Student: The target is the Ig-like V-type domain of human CEACAM5: KLTIESTPFNVAEGKEVLLLVHNLPQHLFGYSWYKGERVDGNRQIIGYVIGTQQATPGPAYSGREIIYPNASLLIQNIIQNDTGFYTLHVIKSDLVNEEATGQFRVYPEL

The starting nanobody, numbered sequentially along its chain, is: QLQLVESGGGLVQAGGSMRLSCAASGSISGSILGWHRQAPGKQRELVAAIFQTEPIYDDSVKGRFTISRDNTKNTVYLQMNSLKVEDTAVYYCARKLDLFSSAEPYWGQGTQVTVSS

Tutor: Every structure and outcome here comes from computational prediction, not from an experiment.

Student: What does K96H do in the binder's CDR3?

Tutor: Predicted affinity decreases. K96 rests against target L95, and with histidine there the complex cannot be modelled reliably, so the cause is unclear. The starting design remains the baseline.

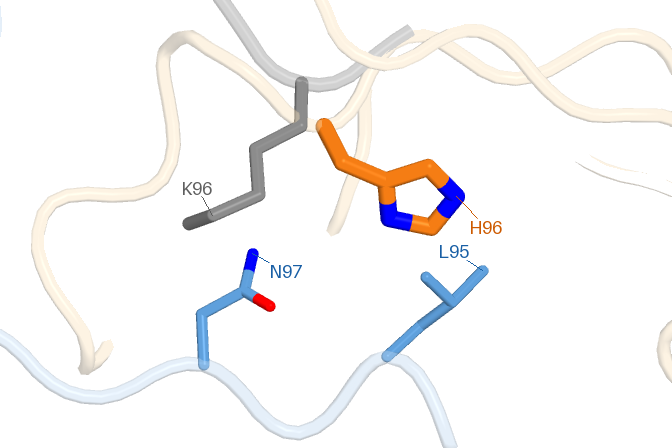
K96H near target L95 and N97, with the old binder overlaid on the new pose, the old side chain gray, the new one orange and target residues blue. The close-ups each come from a single predicted structure, whose polar contacts are dashed; the text follows the consensus of the predictions, so the two can differ.

Student: And F100Y/P105I, in the same loop?

Tutor: Predicted affinity is about the same. Binder F100 lies against target Y31, S32, G47 and Y48, and binder P105 against target L95. The mutant's placement is uncertain, so we cannot say those contacts survive. Neither swap is kept.

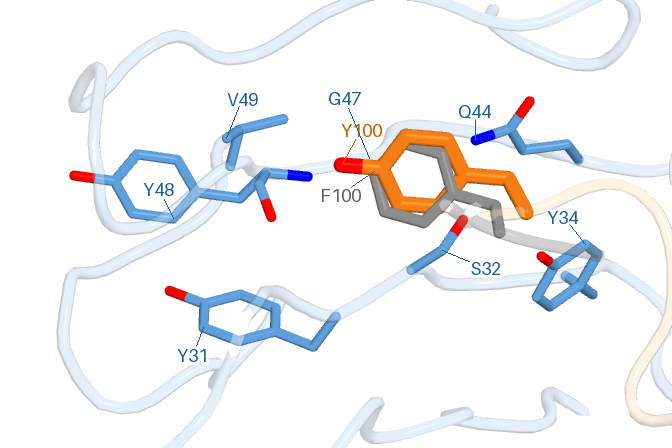
F100Y with target Y31, S32, Y34, G47 and Y48.

Student: What about I56M/S102H?

Tutor: It outperforms in silico and becomes the baseline. In CDR2, methionine keeps isoleucine's contacts with target F29 and S93 and also reaches H27 and L28. In CDR3, serine only grazes target V39 and H89, whereas histidine packs against both and N97, with a backbone hydrogen bond to N97 and a hydrogen bond to E99. Longer reach plausibly helps at both sites, but neither swap can take the credit alone.

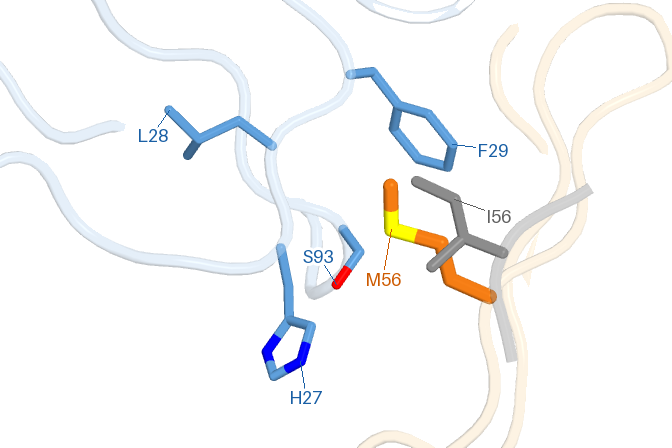
I56M with target H27, L28, F29 and S93.

Student: How does I32F/S101L fare?

Tutor: Predicted affinity is far lower. I32 in CDR1 touches target F29 and L95, while binder S101 only brushes target H89 and N97. Both replacements are bulkier and might crowd the interface, but there is no dependable structure to check.

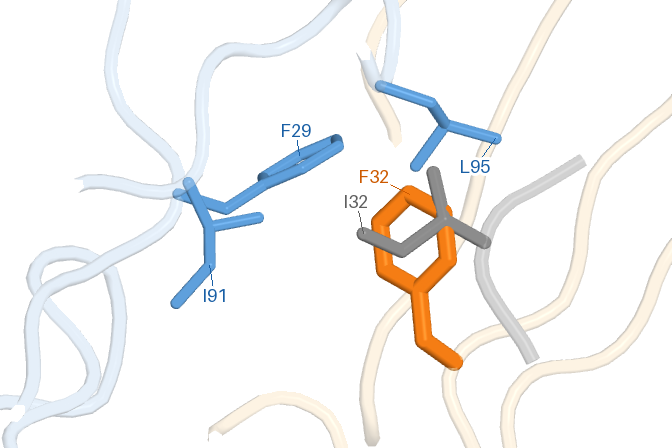
I32F with target F29, I91 and L95.

Student: What happens with F100M?

Tutor: The calculation strongly disfavors it. In this baseline the ring sits against target Y31, S32, G47 and I91. The mutant's pose is unresolved, though a flexible chain may be a poor substitute for a flat ring, even when both are hydrophobic.

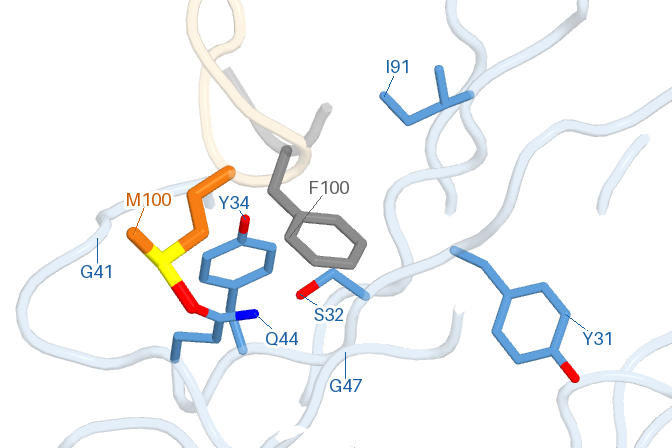
F100M with target Y31, S32, G47 and I91.

Student: And F100K?

Tutor: Predicted affinity decreases sharply again, with no trustworthy pose. Lysine removes the same ring and would bring a charge to a patch that seems to suit a nonpolar group.

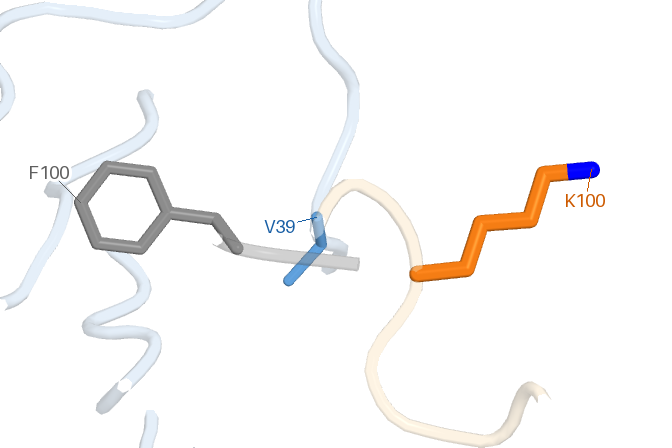
F100K near target V39, with the old binder overlaid on the new pose.

Student: What does I32V do?

Tutor: The predicted effect is neutral. Valine retains the contacts with target F29 and L95, suggesting that a slightly smaller branched side chain suffices. The baseline keeps I32.

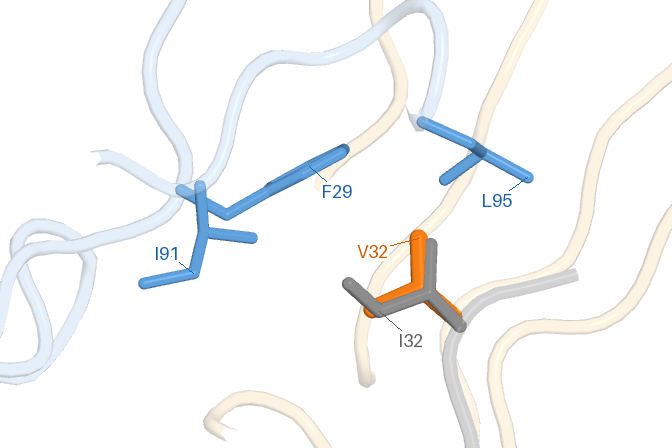
I32V with target F29, I91 and L95.

Student: How about M56F/H102G?

Tutor: This mutant underperforms badly in silico. Glycine removes the side chain that meets target V39, H89 and E99, while phenylalanine puts a rigid ring where methionine lies along target H27, L28 and F29. Either could hurt, and the model is too uncertain to show how.

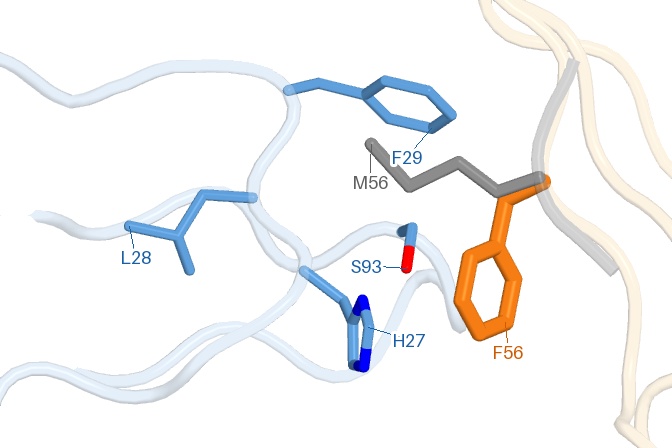
M56F with target H27, L28, F29 and S93.

Student: And I32P/M56I?

Tutor: Predicted affinity is lower. Proline keeps target F29 but loses L95, and isoleucine gives up target L28. Binder K96 and L99 also lose touch with target L95 and V49, respectively. Thinner packing probably explains the result, though the blame cannot be divided.

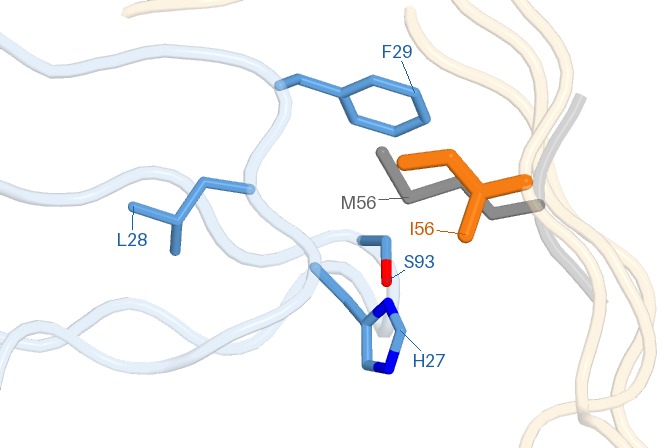
M56I with target H27, L28, F29 and S93.

Student: What does H102Y give?

Tutor: Predicted affinity increases slightly, making this the baseline. Tyrosine preserves histidine's packing with target V39, H89 and N97 and both hydrogen bonds, and now packs against E99 too. The larger ring apparently covers a little more of this largely polar patch.

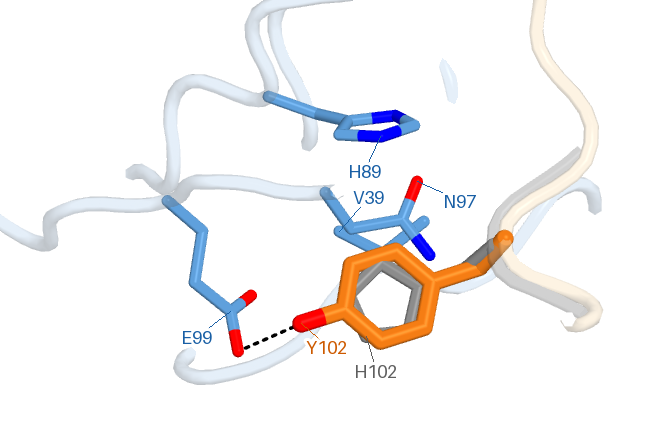
H102Y with target V39, H89, N97 and E99.

Student: What about L99V in CDR3?

Tutor: The predicted effect is negative. Leucine spans a hydrophobic cluster of target F29, V49 and I91. Valine loses F29 and only skims the other two, so it is probably too short.

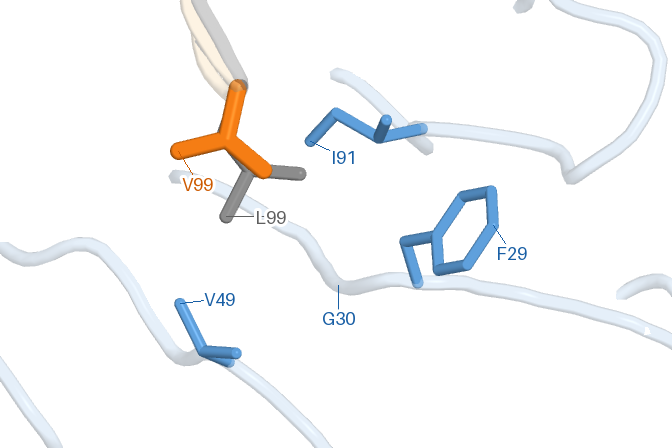
L99V with target F29, G30, V49 and I91.

Student: And E104Y, further along that loop?

Tutor: Predicted affinity is much lower. The glutamate makes only glancing contact with target N97, and the mutant cannot be placed with confidence. The contacts don't explain so large a loss.

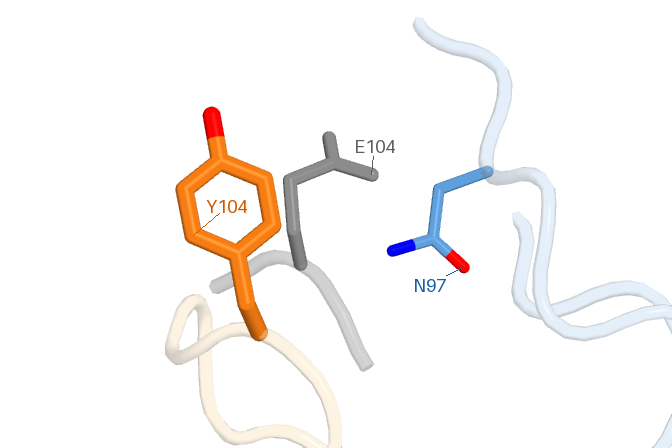
E104Y with target N97.

Student: How does Q52D in CDR2 compare?

Tutor: Predicted affinity is essentially unchanged. Glutamine hardly reaches target V49 and T52, and aspartate just brushes T52, as suits a peripheral position. Binder K96 loses its contact with target I91 and a hydrogen bond to N97 at no evident cost. The swap is not kept.

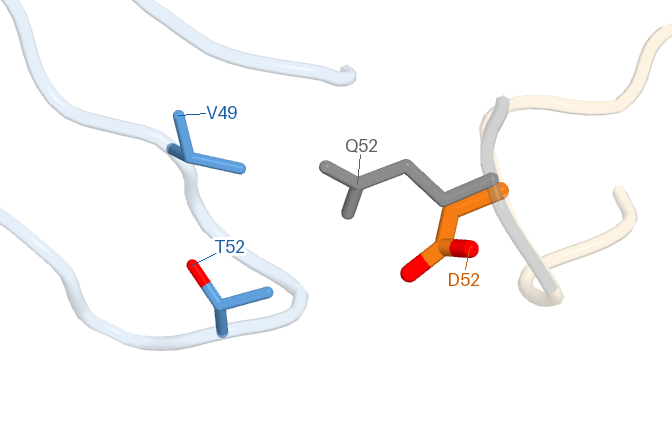
Q52D with target V49 and T52.

Student: What does M56F do by itself?

Tutor: It is disfavored by the calculation. The ring keeps target H27 and S93 but loses L28 and F29, suggesting that shape matters more here than hydrophobic bulk.

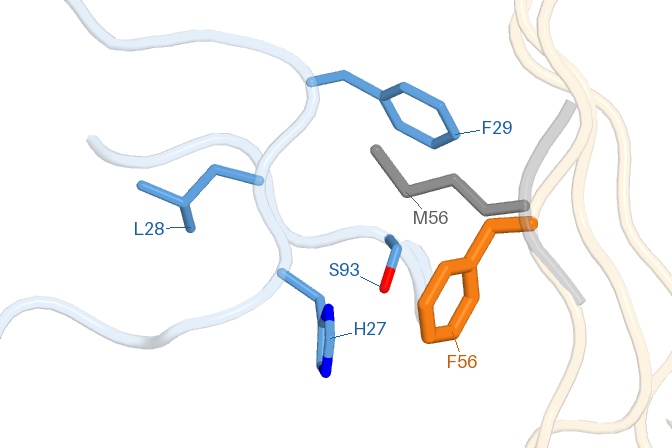
M56F with target H27, L28, F29 and S93.

Student: What about I32P/E54Y?

Tutor: The pair underperforms in silico. In CDR2, glutamate scarcely meets target F29 and G51, while tyrosine packs against G51 and T52 and hydrogen bonds to the G51 backbone. Proline, however, again loses target L95. That loss may outweigh the gains, but neither swap is tested alone.

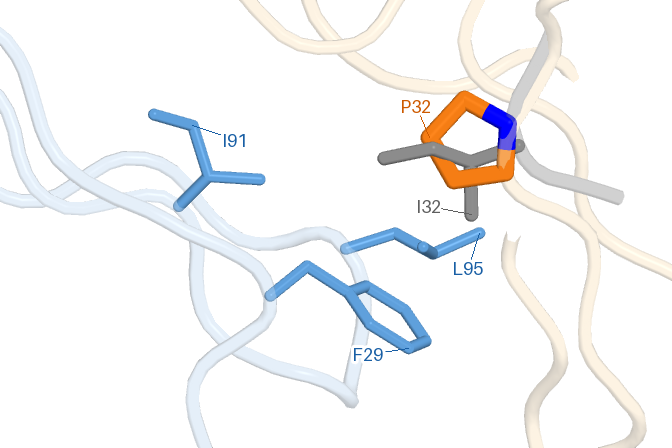
I32P with target F29, I91 and L95.

Student: And M56I/Y102P?

Tutor: Predicted affinity decreases. Isoleucine loses target H27 and L28. Proline holds only target V39, giving up H89, N97 and E99 along with both hydrogen bonds, consistent with its lack of a backbone NH or polar side chain. Both swaps may contribute.

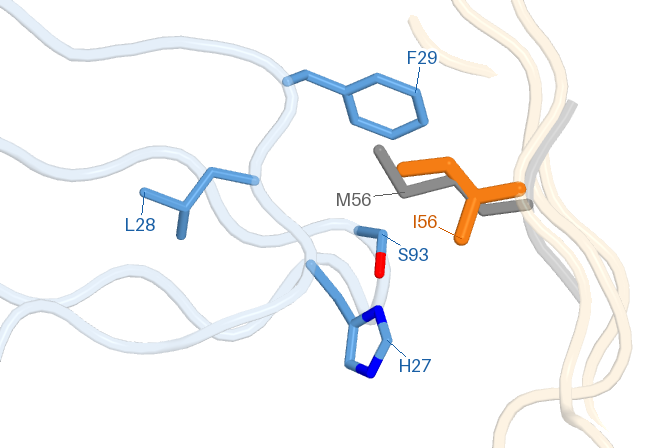
M56I with target H27, L28, F29 and S93.

Student: How does M56L/K96Y fare?

Tutor: The predicted effect is strongly negative. In the baseline, K96 lies against target I91 and L95 and hydrogen bonds to N97. No reliable pose emerges for the mutant. As with K96H, a ring may fit poorly there, but replacing binder M56 could also matter.

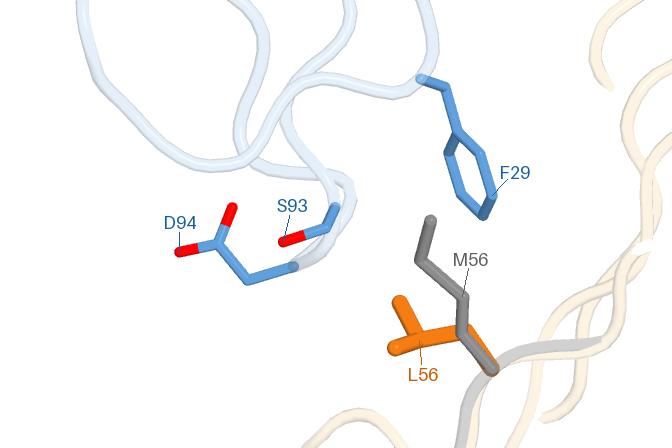
M56L near target F29, S93 and D94, with the old binder overlaid on the new pose.

Student: What happens with M56Q?

Tutor: Predicted affinity is higher, and this becomes the baseline. Glutamine still packs against target H27, F29 and S93, and trades methionine's packing on target L28 for a hydrogen bond to its backbone. The likely advantage is similar reach with an amide tip that can pair with the main chain.

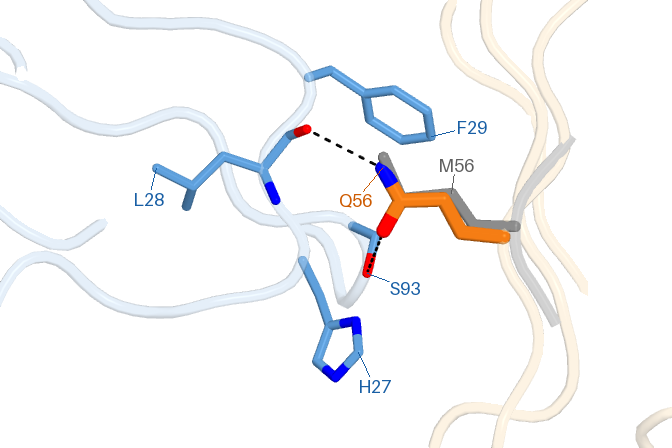
M56Q with target H27, L28, F29 and S93.

Student: And Q56Y/K96R?

Tutor: Predicted affinity decreases steeply. Tyrosine contacts target S93 and D94, abandoning H27, F29 and the bond to L28, while arginine keeps lysine's contact with target L95. That points toward binder position 56, although arginine's share is not isolated.

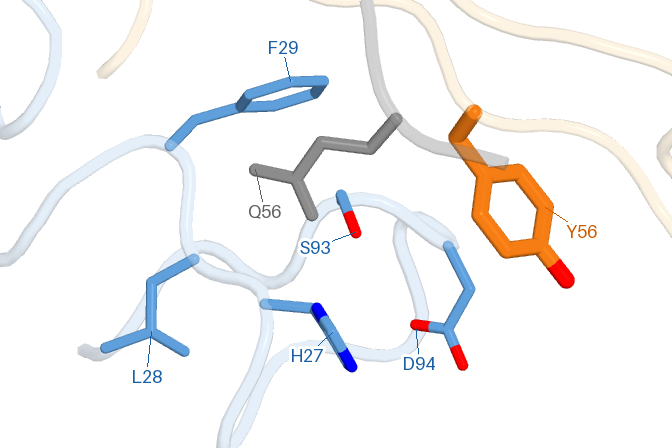
Q56Y with target H27, L28, F29, S93 and D94.

Student: Which design comes out best overall?

Tutor: The one carrying I56Q/S102Y relative to the start. Its predicted affinity is far higher than the starting design's, and its interface is modelled with moderate confidence.

Its sequence is: QLQLVESGGGLVQAGGSMRLSCAASGSISGSILGWHRQAPGKQRELVAAIFQTEPQYDDSVKGRFTISRDNTKNTVYLQMNSLKVEDTAVYYCARKLDLFSYAEPYWGQGTQVTVSS

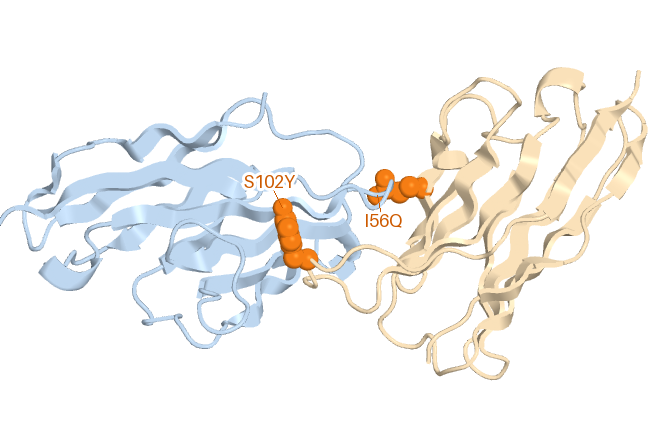
The whole final complex, with the target pale blue, the binder pale orange and the side chains changed by I56Q/S102Y as orange spheres.

Student: So what does this target want from a binder?

Tutor: The predictions favor a hydrophobic center with hydrogen bonds around it. Binder I32, F51, L99 and F100 cover target F29, V49, I91 and L95. Among the side chains tried, they favor leucine's reach at 99, an aromatic ring at 100, isoleucine or valine at 32, and lysine at 96 against target L95.

Around that center, they favor a long, flexible side chain at binder position 56, best of all glutamine bonding to the backbone of target L28. At binder position 102 they favor a polar ring facing target V39, H89, N97 and E99, with tyrosine slightly ahead of histidine.

They disfavor shortening binder L99, replacing F100 with a flexible chain, and the swaps M56F, K96H and E104Y. Proline or phenylalanine at binder position 32, and glycine or proline at 102, also look worth avoiding, though that evidence comes only from paired swaps.